# Substitutions in a minibinder against an IrrE N-terminal-like domain

The target is an IrrE N-terminal-like domain-containing protein from Pseudomonadota, and the sequence used may represent one domain of it. The site is mostly helical, with a small nonpolar patch among many charged side chains. The binder is a helical minibinder of 78 residues. All structures and binding effects described here are computational predictions, not measurements.

Target sequence: MTSREYNRIEGPAKKILERYLAEYPVKLGQLAKELGVSIKVSSMSTGVSGQIMKEDGNYTIRVNRHEARERQRFTIAHELSHFFLHKAVIDSSPDGIKDNVLYRSGEPERIEYEANRLAADIVMPMALVEQVLRDEFGGVVTEATIESLAARFQVSKAAMEIRLSTFAEA

Starting binder sequence: MPAWEKDFKKLKKFVNELVKRNPKIKRKAKVFLKRFRESLDEGKLEEAVEWYLSFAYATRLMEEDAKKLRKLFEEIMK

Modelled complex:
Amino acid sequence: MTSREYNRIEGPAKKILERYLAEYPVKLGQLAKELGVSIKVSSMSTGVSGQIMKEDGNYTIRVNRHEARERQRFTIAHELSHFFLHKAVIDSSPDGIKDNVLYRSGEPERIEYEANRLAADIVMPMALVEQVLRDEFGGVVTEATIESLAARFQVSKAAMEIRLSTFAEA
Amino acid sequence: MPAWEKDFKKLKKFVNELVKRNPKIKRKAKVFLKRFRESLDEGKLEEAVEWYLSFAYATRLMEEDAKKLRKLFEEIMK
């Protein structure tokens, strides 16, 4: 099952993304490179996780070096989601879009929720997670299953447990 | 009683109200409330933040509800 946000992506970028979502962990660095998006690790203030901006005609993602690896990976996916969904917003601002700093007027919270939902689909593709859960764990969600899948997809245990909650039967 | 206990009760009440209005989030909300509380009980504040963020990512809330959820979370983490 794909999200509303995922279904909004069209054209060559969609085809590139689809190839990367077929394997885990999703290789975000290679994905960004194929999209022509640079990634730089920077020291940023504690309230800032990342940023995407257009510099000299090229898109650059900056990720806060002081965050844990899984959070950095989610941040990269979040900023790539802005590249997929919100390119016009990035292009219209000299500083692009900064994460966790929502002081702009307009709809900055809306685009952040959209980017978060797409980012989750990028780092934890629902079809692939379901396939591994079914094929290797018999469709059973336990503490051990959650930990194994979180490690394989290189996401936090919290993110994977929430993702897996959609497969539990009532 | 921990300083955050009163604020957690407010958060829990609000999340339960969200579930009543949108039963589709019941499973996610149950996981979130349990694990967030456990993280607070154990003093694992970074884990508590991760549980909040993971729930907020996964849940398609109305904008006003998402803002209120964030405010309640922020009061707990002060």

In the starting model, binder helices 2 and 3 meet the target helix carrying A158, A159, E161 and I162. Helix 3 also reaches target R71, F74 and N116, the following loop lies near R4, E5 and R117, and helix 4 faces E109 and Y113. Each variant is built from, and compared with, the best design so far, called the incumbent. All substitutions are in the binder.

## S54T and R60S

The variant with S54T and R60S ranks lower than the starting design. In helix 3, S54 touches target A158 and I162 and hydrogen-bonds to the A159 backbone, whereas threonine keeps only the I162 contact. In the loop, serine gives up the salt bridge from R60 to target E5. Binder E50 also loses its packing against S156 and A158. The branched threonine may fit poorly so near the target backbone, but the two effects cannot be separated.

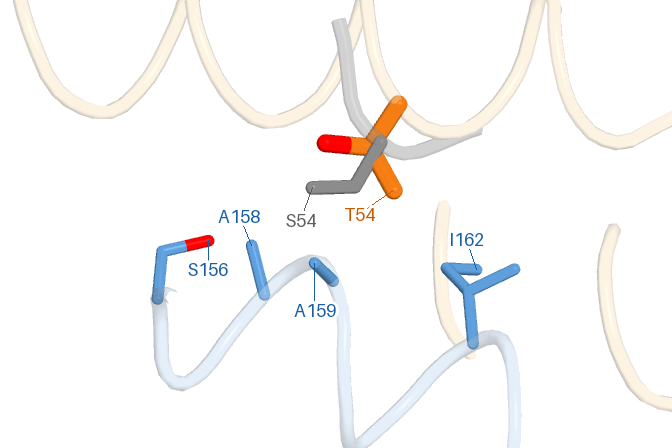
S54T beside target S156, A158, A159 and I162, with the old side chain in gray, the new one in orange and target residues in blue. In every panel, a dashed line is a polar contact in that particular model; the discussion ignores those that don't recur across predictions.

## R27G and S54A

Together, R27G and S54A are predicted to impair binding. R27, in helix 2, hydrogen-bonds to the backbone of target A168 and rests against A168 and E169, while glycine only grazes this region. A54 still meets A158 and I162 but has no hydroxyl to offer A159, and binder E50 loses its hold on S156 and A158. Weaker anchoring of both helices is a plausible cause.

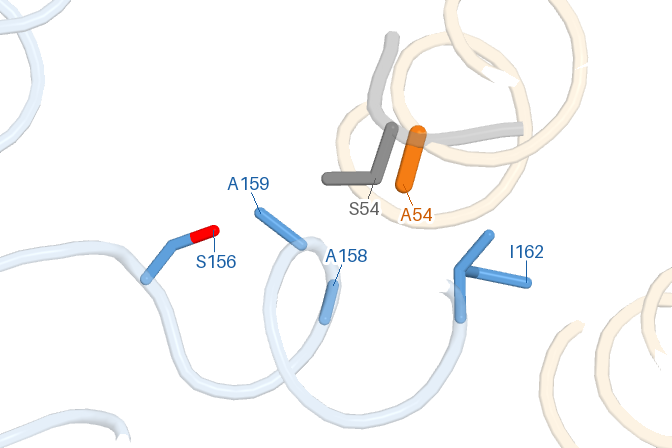
S54A with target S156, A158, A159 and I162.

## S54E, Y57L and K67D

Combining S54E, Y57L and K67D gives a variant that scores far below the incumbent. It has no reliably predicted placement, so its contacts are unknown. Glutamate may be too large for the space S54 occupies beside target A159, and aspartate puts a negative charge where K67 meets E109. Leucine also replaces the ring that lies against F74 and N116.

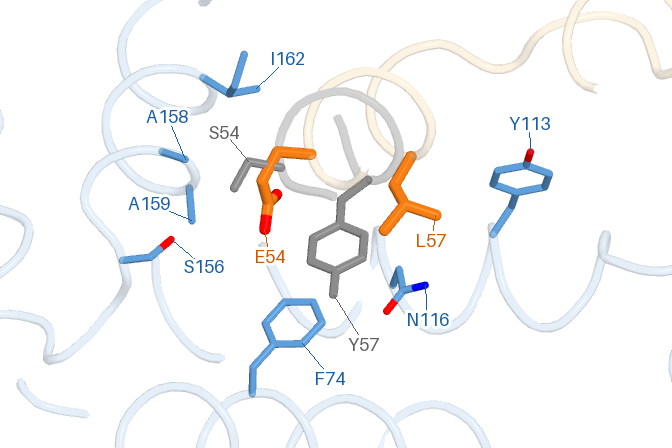
S54E and Y57L with target F74, Y113, N116, A158, A159 and I162.

## E46R and E50G

With E46R and E50G, both in helix 3, the design ranks far worse. Again the model cannot place the binder with confidence. E46 has no stable target contact, but E50 forms a salt bridge with target R71 and a hydrogen bond with S156. Glycine can make neither side-chain interaction and tends to destabilize helices, while the added arginine may be unwelcome near R71.

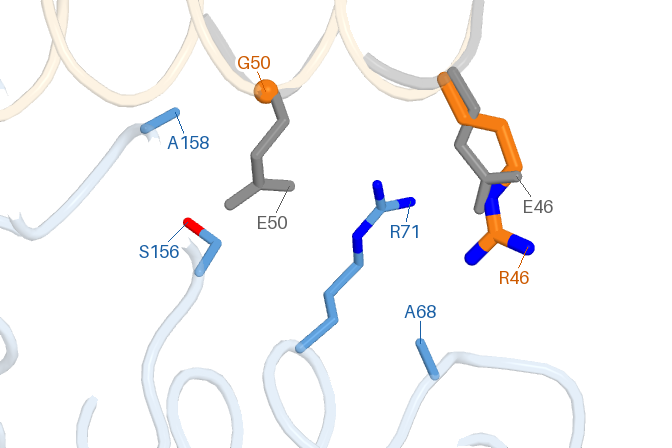
E46R and E50G, laid onto the earlier design's pose, with target A68, R71, S156 and A158.

## K28R, E46M and R70E

The set K28R, E46M and R70E ranks lower. Its binding mode is uncertain, so any explanation rests on the incumbent, where K28 touches target I162 and R70, in helix 4, pairs with E109. Reversing the charge at position 70 could turn that attraction into repulsion, although the other substitutions may contribute.

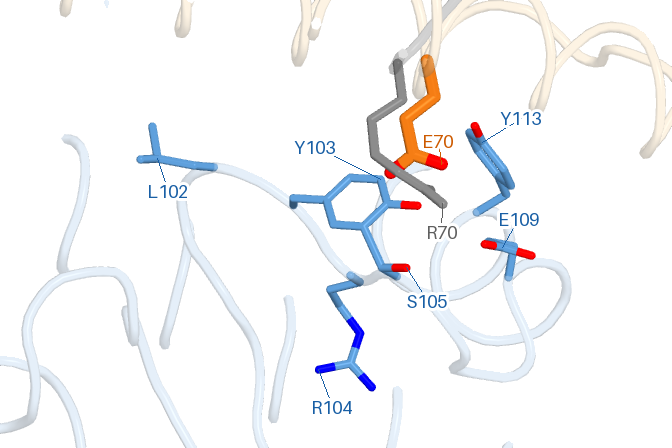
R70E with target Y103, E109 and Y113.

## K28Q, W51Y and A66L

K28Q, W51Y and A66L are predicted to improve binding greatly, and this variant becomes the incumbent. Q28 keeps the contact with target I162 and adds a hydrogen bond to T166. In helix 3, Y51 gives up the tryptophan's contact with I162 but still lies against A158 and E161, now hydrogen-bonding to the latter. In helix 4, L66 presents a larger nonpolar surface to Y113 than alanine does. These gains seem to outweigh the lost packing of binder E50 against S156 and A158, though none is tested alone.

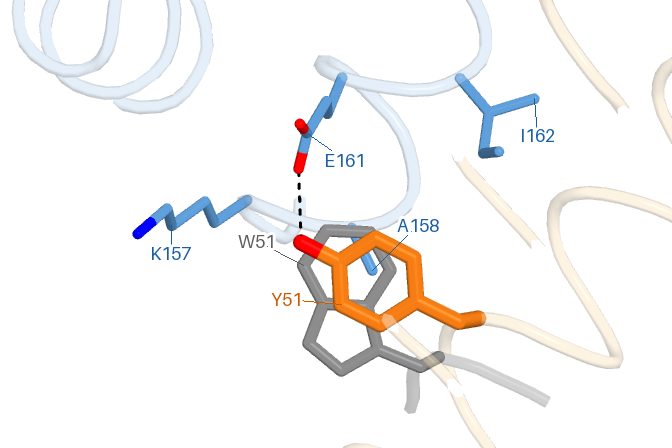
W51Y with target K157, A158, E161 and I162.

## Y57F and K67L

Introducing Y57F and K67L leaves the ranking about the same, and neither is kept. F57 stays against target N116 but loses F74. Position 67 is only marginally in contact, whether as lysine or leucine. The tyrosine hydroxyl and the F74 contact therefore appear dispensable here.

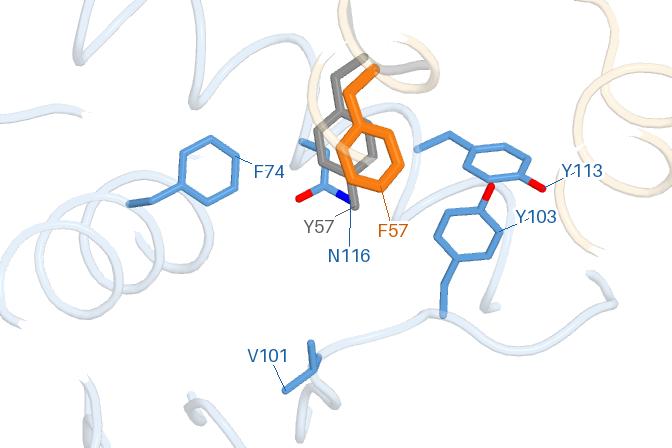
Y57F with target F74, Y103, Y113 and N116.

## R60Y and E63R

The pair R60Y and E63R scores far below the incumbent. The binder adopts a different pose. Position 60 leaves target R4 and E5 to lie against R71 and F74. Position 63, in helix 4, moves from the fringe of R110 to form salt bridges with E143 and E161, near the positive K157. These new pairings apparently do not make up for the original arrangement.

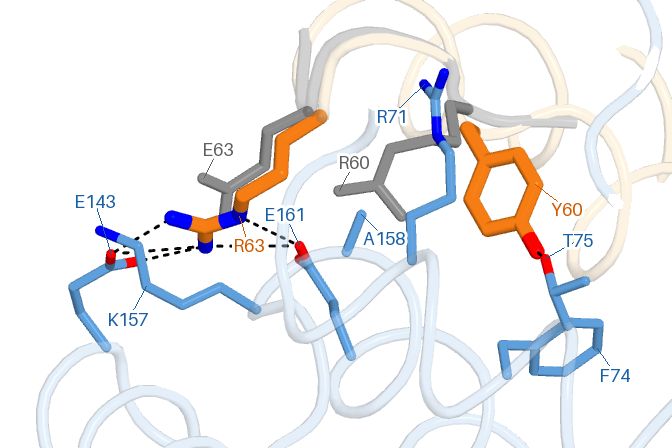
R60Y and E63R, with the old binder laid onto the new pose, near target R71, F74, E143, K157 and E161.

## V31Q and F32Y

Placing V31Q and F32Y in helix 2 is predicted to impair binding severely. V31 sits against target E161 and I162, and glutamine trades that packing for a hydrogen bond to E161. Residue 32 only brushes I162 in either form. Binder R27 also loses S165, and S54 loses its bond to A159. A polar group probably covers I162 poorly, although F32Y might also disturb the binder's own fold.

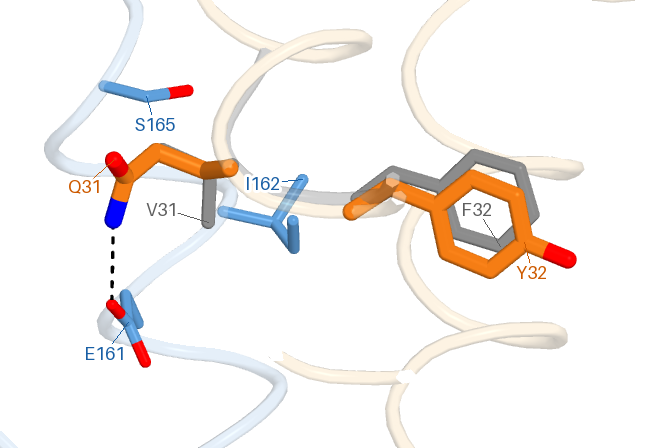
V31Q and F32Y with target E161, I162 and S165.

## Y57N and K67R

The variant carrying Y57N and K67R ranks higher and replaces the incumbent. N57 gives up target F74 but hydrogen-bonds to N116, amide to amide. R67 forms a salt bridge with E109, where the incumbent's lysine merely skims Y113, and binder E63 settles against R110. Since phenylalanine and leucine at these positions make little difference, matched polar partners are a likely source of the gain.

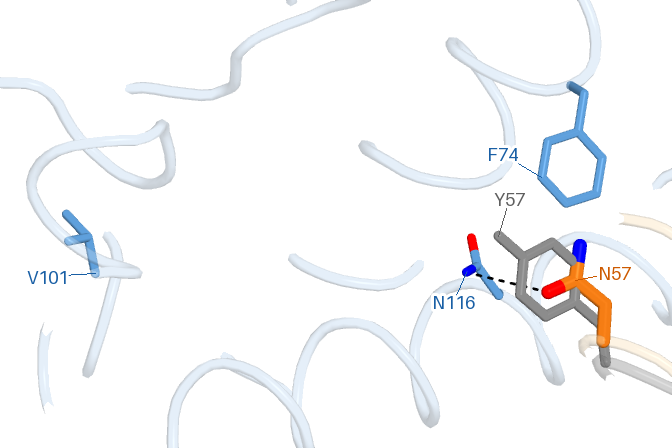
Y57N with target F74, V101 and N116.

## E50H, Y51I and N57A

Three helix 3 substitutions, E50H, Y51I and N57A, make the design rank far worse. H50 touches target R71 and F74 but lacks the salt bridge. I51 retains only A158, losing the hydrogen bond to E161, and A57 meets N116 and R117 without hydrogen bonding. Helix 2 contacts rearrange, and binder S54 loses its bond to A159. The new packing seems a poor substitute for the polar interactions.

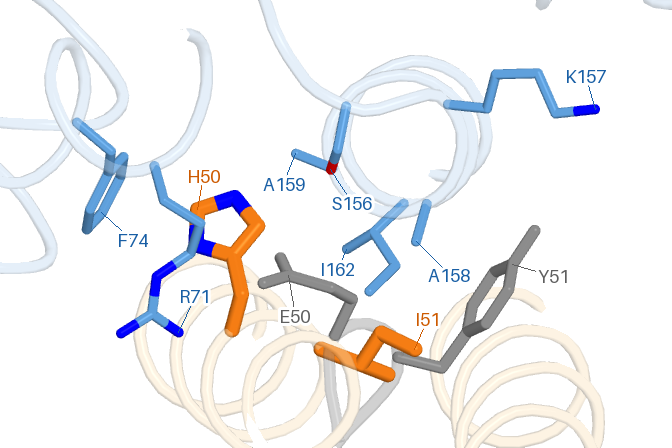
E50H and Y51I with target R71, F74, A158 and I162.

## R35K and R60E

R35K with R60E scores about level with the incumbent and is not carried forward. In helix 2, lysine preserves the salt bridges to target E143 and E161. E60 hydrogen-bonds to the R4 backbone and removes a positive charge from beside R4 and R117, but it now sits near the negative E5. In such mixed surroundings, either charge may bring offsetting gains and costs.

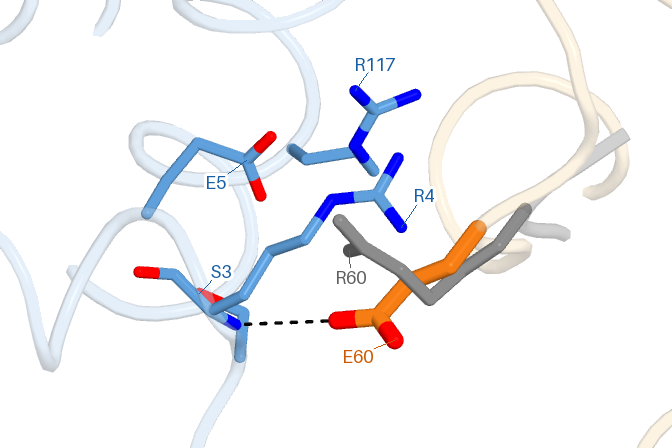
R60E with target S3, R4, E5 and R117.

## L53E and A58Q

With L53E and A58Q in helix 3, the design scores above the incumbent and takes its place. Both original residues make only slight contact. E53 forms a salt bridge with target R71, taking over from binder E50. Q58 extends along I162 and R163, hydrogen-bonding to the backbone of A159 and R163 and to the R163 side chain. Because the salt bridge is relocated and the glutamine bonds are new, Q58 may contribute more, though this variant cannot establish that.

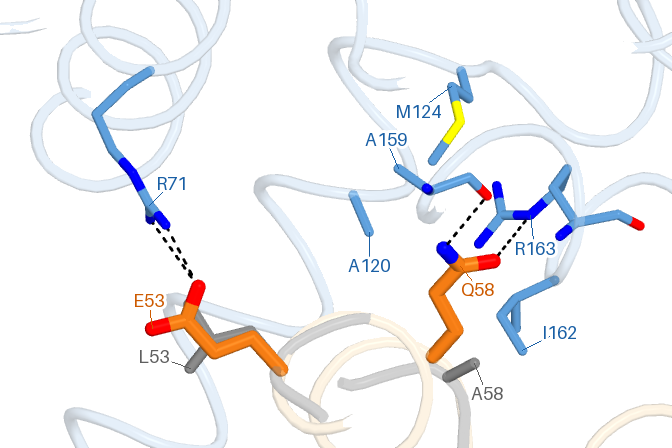
A58Q and L53E with target R71, A159, I162 and R163.

## S54N, R60Q and R70H

The ranking is essentially unchanged by S54N, R60Q and R70H, so the incumbent stays. N54 touches target A159 and I162 without the backbone hydrogen bond. Q60 meets only S3, and H70 gives up Y103 and the salt bridge to E109. Binder N57 also loses its bond to N116, while Y51 gains I162. The contacts do not readily explain this tolerance, although Q58 and R67 may cover for some of the losses.

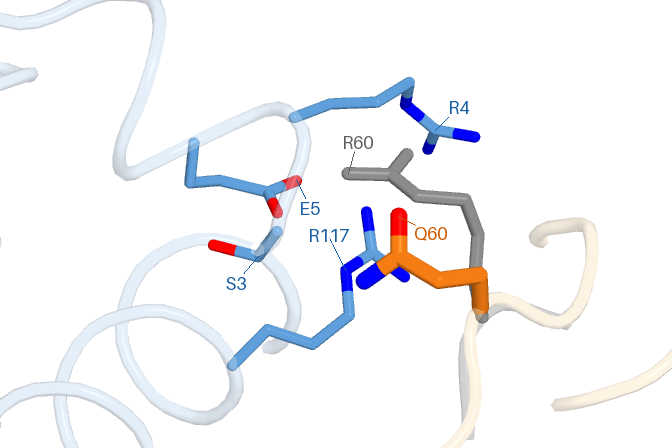
R60Q with target S3, R4, E5 and R117.

## Q58A, L61K and R67K

The variant with Q58A, L61K and R67K ranks far lower. A58 loses the hydrogen bonds to target A159 and R163, and K67 loses the salt bridge to E109. In the loop, L61 has only a glancing contact with R117, and lysine has no lasting one. Binder Q28 regains a bond to T166, which apparently cannot compensate. The result supports the value of Q58 and R67 without separating them from each other or from L61K.

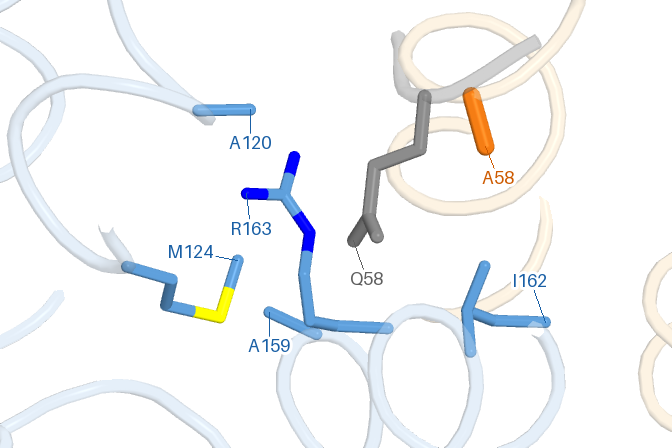
Q58A with target A159, I162 and R163.

## The final design

The best design is the one completed by L53E and A58Q, which also carries K28Q, W51Y, Y57N, A66L and K67R. It ranks far higher than the start, and its interface is predicted with confidence.

Final binder sequence: MPAWEKDFKKLKKFVNELVKRNPKIKRQAKVFLKRFRESLDEGKLEEAVEYYESFANQTRLMEEDLRKLRKLFEEIMK

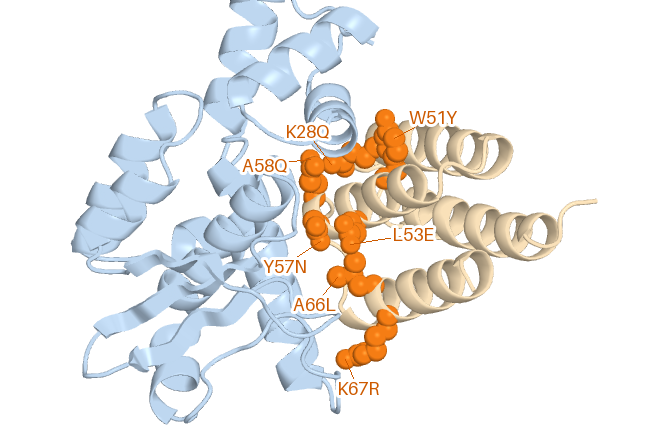
The final complex, with the target in pale blue, the binder in pale orange and side chains that differ from the start as orange spheres.

## What the predictions favor

The predictions favor nonpolar cover for target A158 and I162, surrounded by matched polar partners. At the center, that means a compact hydrophobic residue at binder position 31, a tyrosine at 51 bonding to E161, and a glutamine at 58 reaching A159 and R163. Position 54 accommodates serine, and also asparagine when Q58 is present.

Around this center, the preferred designs offer an acid at 50 or 53 to target R71, a base at 35 to E143 and E161, and asparagine at 57 to N116. Binder R67 pairs with E109, L66 lies against Y113, and R27 and Q28 meet the target's C-terminal region. Position 60 tolerates arginine, glutamate or glutamine. Because substitutions come in groups, these individual roles remain inferences.

The combinations to avoid are those that make position 31 polar, put glycine at 27 or 50, strip the polar groups from helix 3, or place acids at 67 or 70 opposite E109. The predictions also disfavor Y60 with R63, which moves the binder into another pose.